The target is a type II toxin-antitoxin system RelE/ParE family toxin from Oxalobacteraceae: MLKLNVRTSASADLAEVLAYHADISPELPEAFLQQLEAALTLLRERPHVGSRCFAHLFPDVPLRTWSLDRFPFRLFYMVDGDTLHVLRVDHERRNVTSGTFALSVHKQQE

The starting binder is an antibody Fv: VH: QVQLQESGPGLVKPSQTLSLTCSFSGFSLTSKYEGVGWIRQPSGKGLEWLAYIEPGYDPAYNPSLKSRLTISKDTSKNQVSLKITSVTAADTAVYFCARSNGYGEFYWGQGTLVTVSS VL: DIQMTQSTSSLSASVGDRVTITCRASQRIKYLLAWYQQKPGKAVKLLIYYANYLHSGVPSRFSGSGSGTDYTLTISSLQQEDFATYFCQQNREYPLTFGQGTKLEIK

Modelled complex:
Amino acid sequence: MLKLNVRTSASADLAEVLAYHADISPELPEAFLQQLEAALTLLRERPHVGSRCFAHLFPDVPLRTWSLDRFPFRLFYMVDGDTLHVLRVDHERRNVTSGTFALSVHKQQE
Amino acid sequence: QVQLQESGPGLVKPSQTLSLTCSFSGFSLTSKYEGVGWIRQPSGKGLEWLAYIEPGYDPAYNPSLKSRLTISKDTSKNQVSLKITSVTAADTAVYFCARSNGYGEFYWGQGTLVTVSS
Amino acid sequence: DIQMTQSTSSLSASVGDRVTITCRASQRIKYLLAWYQQKPGKAVKLLIYYANYLHSGVPSRFSGSGSGTDYTLTISSLQQEDFATYFCQQNREYPLTFGQGTKLEIK
């Protein structure tokens, strides 16, 4: 099972996503976290299951994505050595070629 | 109390541009997952989603209206505007604005009737 | 595009009845389904979001259920004020789409 590193950019994304769900209903943040943990457990065991559909947009990053089952959010991640790095978390309806999003993905230390 | 109110011209001639304004209170456009959407209902027909705008992201549009739609916001005035160019009789409808997020249209205005007639 | 279908356009019922209204999506929508109530001359009102979450202020006689492509709205004991048109909406992907509506009429 790979080690897990949630990058600074992904941690910031998650804080915003949780605040958003808390504003809708007090039960949604915990439900989201349960789905997130299930996804991260799967990806740490089987990191190759994620899609490479956006990899051509970020050629310097071995980028993969994974959609949560019950929430319309996508994890952007890569594997480097023995570690799974979560780079971003964003809504599935958003354009991944947005300049602000693209800049954050290219900065591997964020 | 969240409130939204649509305003529009009532009557528009074919080929002209329809301009609508949504004025709202009880919230501000400050969260990137919360915004304002536009929905319309032609007489005797169902609801049709038109557009959505939120802070910091490009607007979303119904592709069935192609490039005729423009949505914009004025955050300082708590207003969102929708323009529909080259209108026809098919654009005759009640137009609603709503406070929207990824789970639905949580609060709706009362709607404003726009009639396109020559 | 995801098409939303409400197979029943009109439904007659009496006060006190248990009523179910169905909505089918043309593809899976991950519980991203909302239900709305529309009455003439009134603002449209959200009832249910995320398939089964009750919006604030909505009476507990309303409930939602379903998964995948098939969803239902249930009114457990119909009240006089519940006679209206009910719409479903998918929030899975753009364009957001509504069912054509089910009008609930007094018998």

The site comprises a helical stretch from E16 to A31, a loop bearing R70, F71 and P72 beside strand residue F73, and the charged segment from D90 to N95. Initially, heavy Y33 and heavy Y103 both lie against Y20, while the light chain covers the R70 loop. Binder residues are labelled heavy or light, and unlabelled residues are the target's. Numbering is sequential along each chain. All structures and binding outcomes described here are computational predictions, not measurements.

Should the binder carry heavy E54D, its affinity is predicted to rise. The shorter CDR-H2 acid keeps the salt bridge to R94, while heavy Y57 moves its hydrogen bond from R94 to D90 and heavy R99 pairs with D23. The benefit may come from these rearrangements. This mutant becomes the running best.

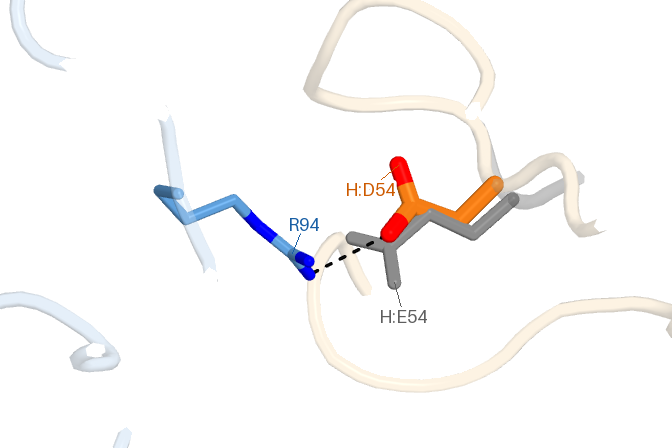
Heavy E54D is shown near R94, with the old side chain gray, the new one orange and target residues blue. The close-ups each come from a single predicted structure, whose polar contacts are dashed; the description keeps to bonds found in a majority of the models.

As far as predicted binding goes, heavy Y103I with light L32N and light Y50D is highly detrimental. The original residues cover Y20, H21, I24 and the R70 loop, with hydrogen bonds from both tyrosines. The mutant cannot be placed reliably on the target, and no single mutation can be blamed.

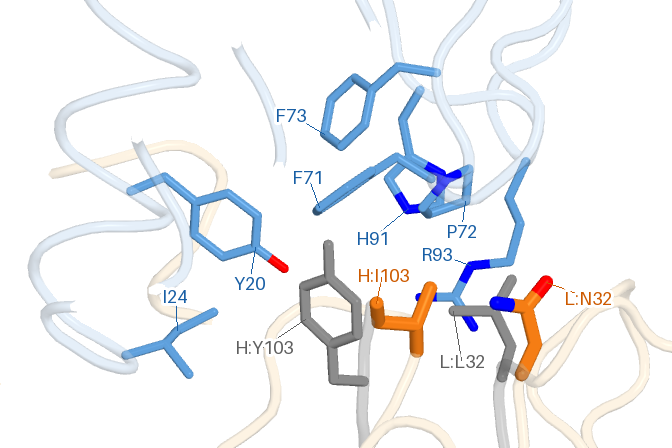
Heavy Y103I and light L32N are overlaid on the earlier pose near Y20, I24 and P72.

The heavy Y33F mutant looks like a step backward in modelled binding. Either CDR-H1 ring touches E16, V17, Y20, F73 and H91, so the contacts do not explain the cost of removing the hydroxyl.

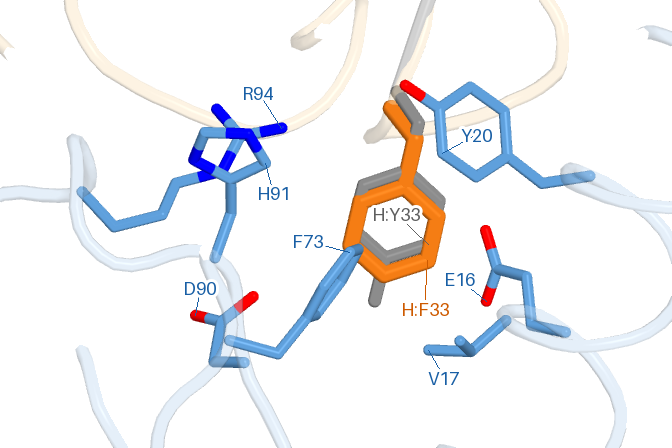
Heavy Y33F is shown with V17, Y20, F73 and H91.

In short, heavy Y33K with heavy D54F and light Y94M is predicted to be far worse. The mutations remove a ring against Y20, an acid paired with R94 and a ring against R93, respectively. No dependable binding mode emerges, perhaps because several supports disappear together.

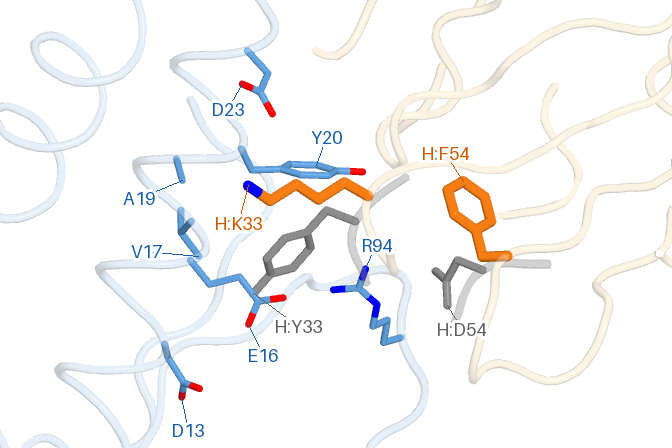
Heavy Y33K and heavy D54F are shown with E16, Y20 and R94.

Should the binder carry light Y50R, its affinity is expected to fall sharply. This CDR-L2 position still touches F71 but loses its packing on R70 and its hydrogen bond to that residue's backbone. A positive charge is plausibly unwelcome so near R70.

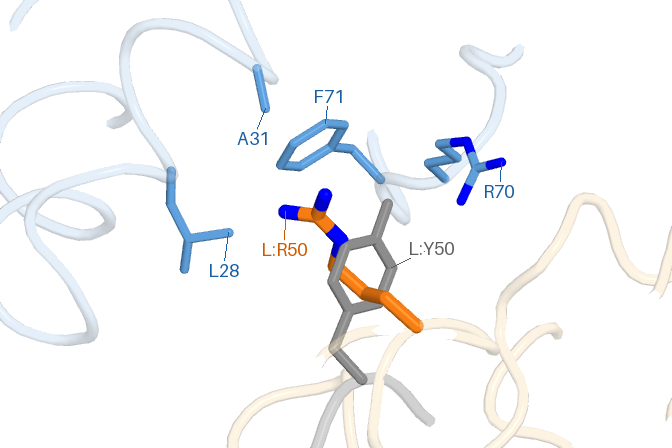
Light Y50R is shown with L28, R70 and F71.

For predicted binding, heavy E34Q with light Y50A is beneficial. Heavy Q34 stays against Y20 without placing a negative charge beside D23, which probably relieves repulsion. Light A50 only grazes R70, but light N52 gains a hydrogen bond to it, and the light N91 backbone gains one to R93. Neither mutation is tested alone, and both enter the running best.

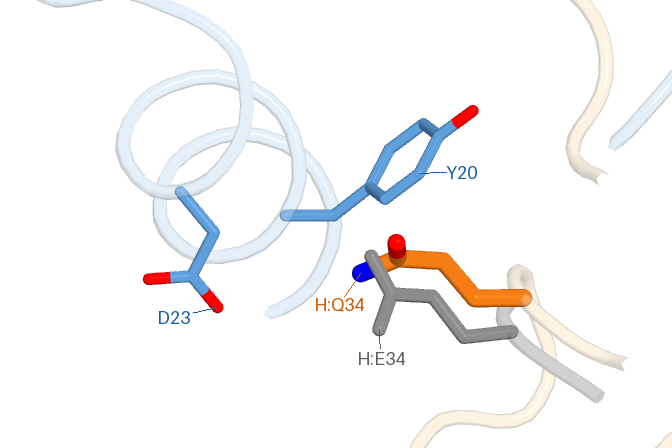
Heavy E34Q is shown with Y20 and D23.

The light A51S mutant looks essentially unchanged in the prediction. Neither residue makes lasting contact with the target from this CDR-L2 position, and the mutation is not kept.

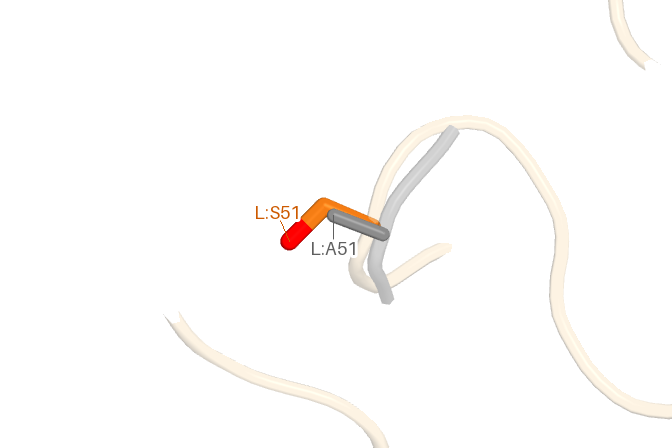
Light A51S is shown, with no target residue near enough to draw.

In a word, the prediction for heavy Y103D with light Y53F is worse. In CDR-H3, heavy Y103 spans Y20, H21, I24, F71 and P72, whereas aspartate engages H91 and forms a salt bridge with R93. Light F53 retains E27 and L28 and adds A31. The new polar contacts apparently do not repay the lost aromatic packing, although the two mutations are not separated.

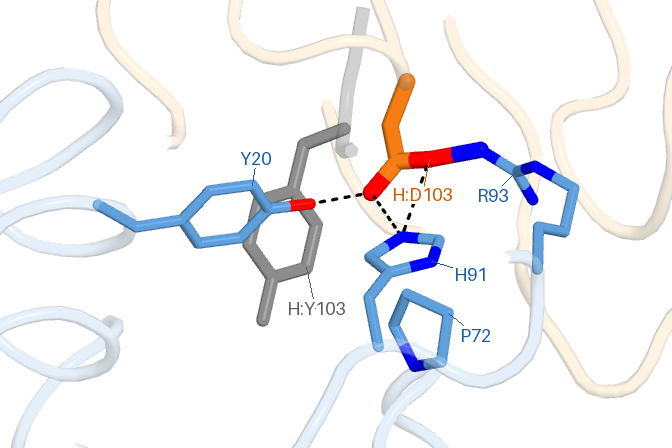
Heavy Y103D is shown near Y20, H91 and R93, with the old binder overlaid on the new pose.

Should the binder carry heavy Y57R, its computed affinity holds steady. Arginine still lies against R94, but it loses the hydrogen bond to D90 and brings like charges together. The contacts do not explain this tolerance, and the running best keeps tyrosine.

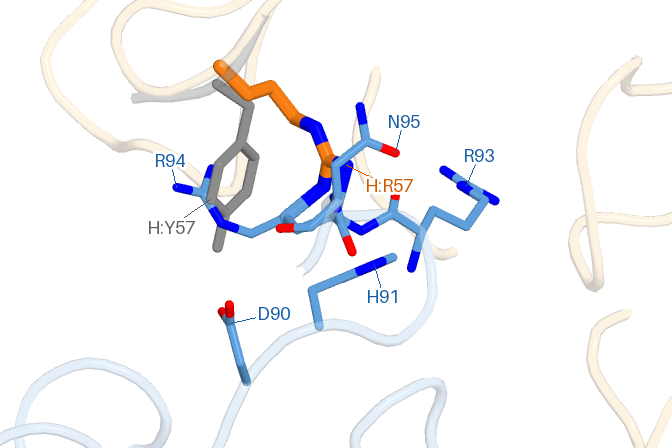
Heavy Y57R is shown with D90, H91 and R94.

As far as modelled binding goes, light L96F is neutral. The larger CDR-L3 side chain turns a glancing contact with R93 into packing, without evident benefit, and is not retained.

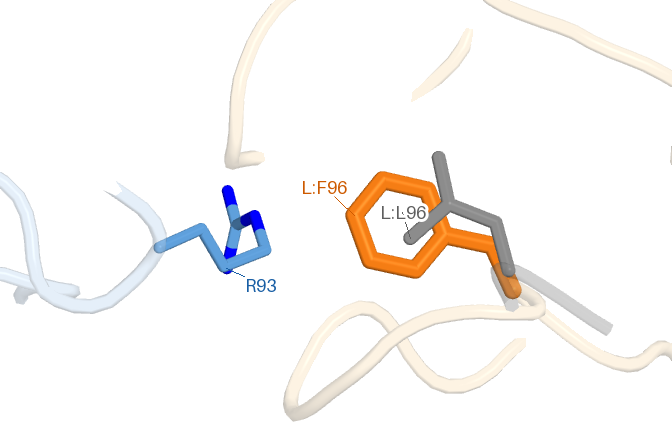
Light L96F is shown with R93.

The heavy G102I mutant looks level with the running best in predicted binding. Glycine's backbone hydrogen bond to Y20 gives way to side-chain contact with Y20, P72, F73 and H91. The gain and loss may cancel, and glycine stays.

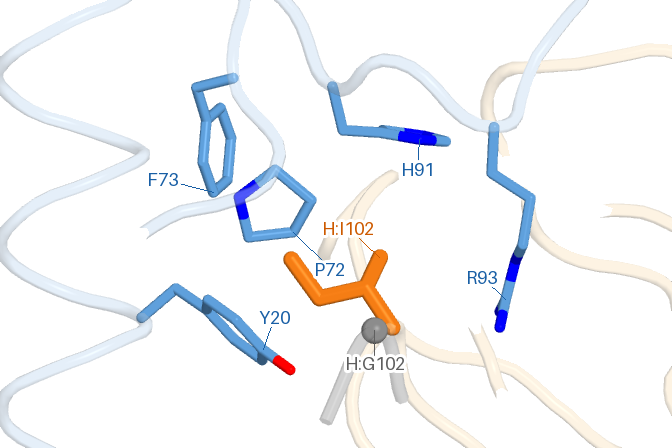
Heavy G102I is shown with Y20, P72, F73 and H91.

Summed up in a word, heavy Q34M with light A50Y and light N52D is computed to be worse. Heavy M34 keeps Y20 and reaches D23, and the restored light Y50 regains its contacts with R70 and F71. However, light D52 makes no stable contact where asparagine bonded to R70, and light N91 loses its bond to R93. The bulky tyrosine may keep R70 from reaching light D52.

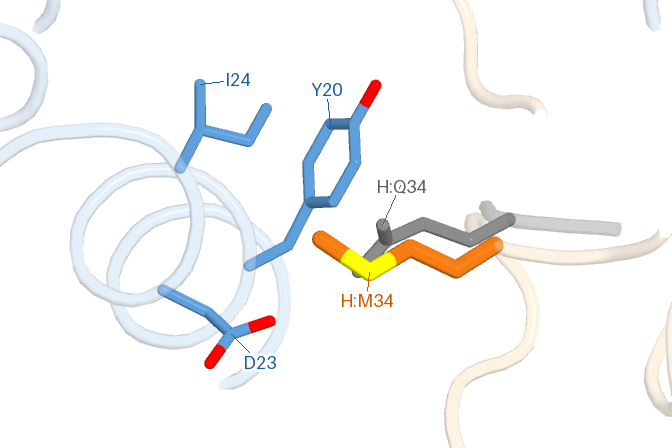
Heavy Q34M is shown with Y20, D23 and I24.

Should the binder carry heavy G102R, heavy Y103H and light L96S, its affinity is predicted to fall steeply. Beforehand, the two heavy residues supply a backbone bond to Y20 and broad aromatic packing, while light L96 just brushes R93. The mutant's placement is too uncertain to assign contacts. A smaller ring and a large cation near the basic target loops could both contribute.

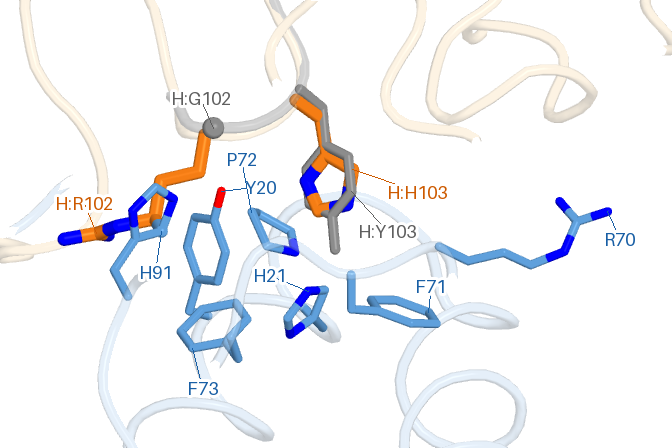
Heavy Y103H and heavy G102R are shown with Y20, H21, P72 and H91.

In terms of predicted binding, heavy E105F with heavy F106G and light N52D is beneficial. Light D52 converts the hydrogen bond with R70 into a salt bridge, this time with the small light A50 nearby. Heavy position 105 has no steady target contact before or after. Heavy G106 gives up the contact with I24, but heavy N101 takes it over and forms a backbone hydrogen bond to Y20. Charge pairing, a resettled CDR-H3 or both may be responsible, and all three mutations join the running best.

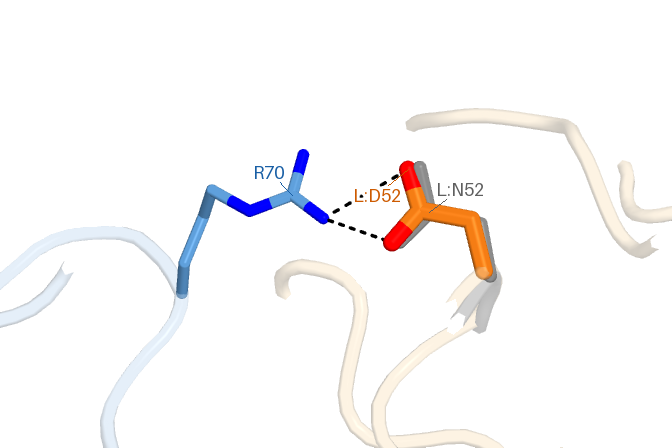
Light N52D is shown with R70.

The mutant with heavy S31N and heavy D54S looks equivalent in modelled binding. Heavy position 31 only skims Y20 either way. Heavy D54 no longer holds R94 in the running best, so serine probably has little to disrupt. Neither mutation is kept.

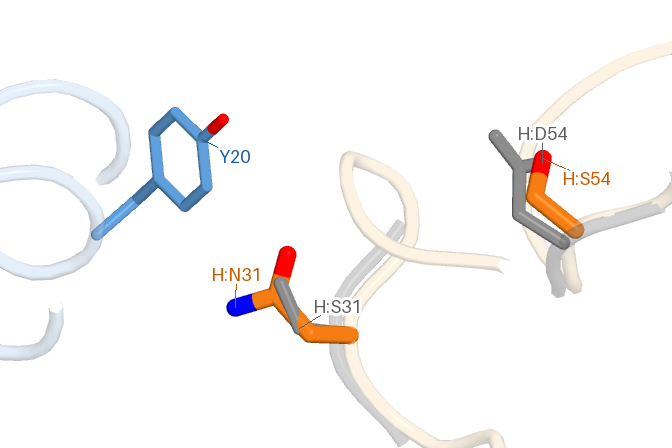
Heavy S31N and heavy D54S are shown with Y20.

In a word, heavy Y33R with light Y94F is predicted to be neutral. Heavy R33 loses V17 but still lies along Y20, F73 and H91, and its new salt bridge to E16 may compensate. Light F94 rests against R93 as the tyrosine does. The running best is unchanged.

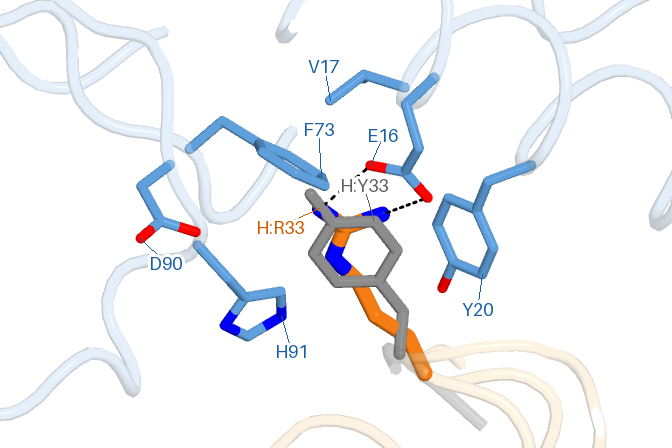
Heavy Y33R is shown with E16, Y20, F73 and H91.

Should the binder carry heavy G102K and light E93A, its affinity is expected to drop greatly. Both original residues make only marginal contact with R93. Heavy K102 now presses against H91 and R93, while light A93 has no lasting contact. Adding a cation and removing an acid beside the same arginine is probably unfavorable.

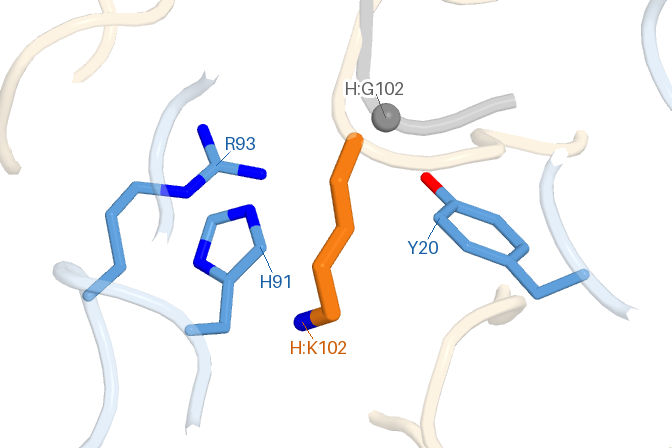
Heavy G102K is shown with Y20, H91 and R93.

As far as computed binding goes, light Y49I with light R92P and light Y94W is strongly detrimental. The framework residue light I49 scarcely reaches I24, which the tyrosine covers, and light P92 forfeits the salt bridge to target E92. Light W94 keeps the contact with R93, so the other two mutations are the likelier causes, although none is isolated.

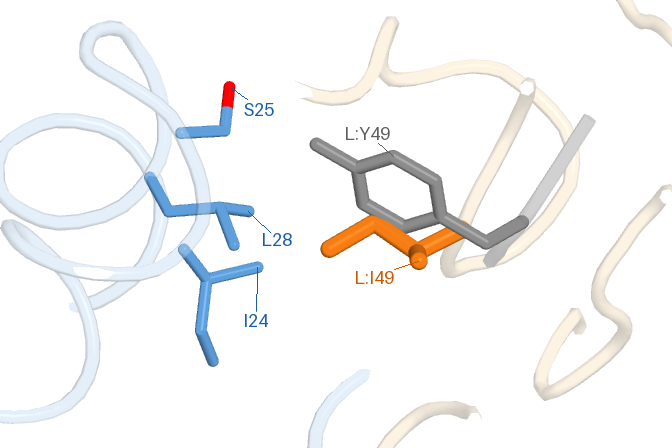
Light Y49I is shown with I24, S25 and L28.

The best design overall carries heavy E34Q, heavy E54D, heavy E105F, heavy F106G, light Y50A and light N52D, and is predicted to bind far better than the starting Fv: VH: QVQLQESGPGLVKPSQTLSLTCSFSGFSLTSKYQGVGWIRQPSGKGLEWLAYIDPGYDPAYNPSLKSRLTISKDTSKNQVSLKITSVTAADTAVYFCARSNGYGFGYWGQGTLVTVSS VL: DIQMTQSTSSLSASVGDRVTITCRASQRIKYLLAWYQQKPGKAVKLLIYAADYLHSGVPSRFSGSGSGTDYTLTISSLQQEDFATYFCQQNREYPLTFGQGTKLEIK

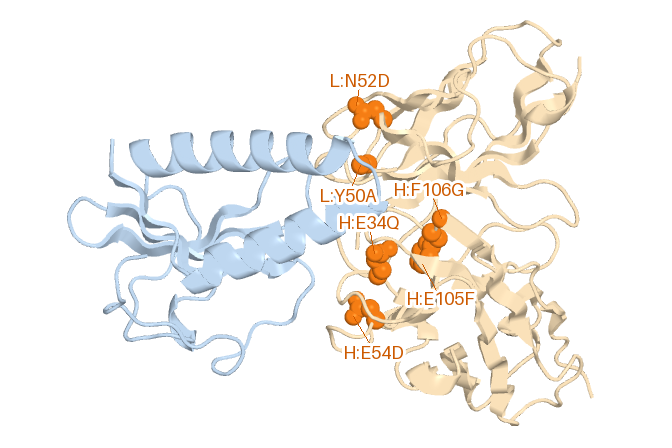
The final complex is shown with the target pale blue, the binder pale orange and the mutated side chains as orange spheres.

The predictions favor an aromatic core around Y20. Heavy Y103 bridges the helix and the F71 and P72 surface, and every mutant replacing it fares worse, always alongside other mutations. Heavy Y33 covers V17, Y20, F73 and H91. Tyrosine is preferred to phenylalanine there, although arginine is tolerated in one pairing. Light Y49 against I24 and a ring at light position 94 against R93 extend this packing.

Around the core, the predictions favor complementary charge: neutral heavy Q34 beside D23, light R92 opposite target E92, and light D52 opposite R70 with a small residue at light position 50. These preferences, like that for heavy F105 with heavy G106, rest on combined mutations. Aspartate outperforms glutamate at heavy position 54 in the starting design, but appears dispensable later. Extra bulk at heavy position 102 or light position 96 brings no predicted gain. The changes to avoid are loss of the heavy Y103 ring and positive charge at light position 50 or heavy position 102, close to R70 and R93 respectively.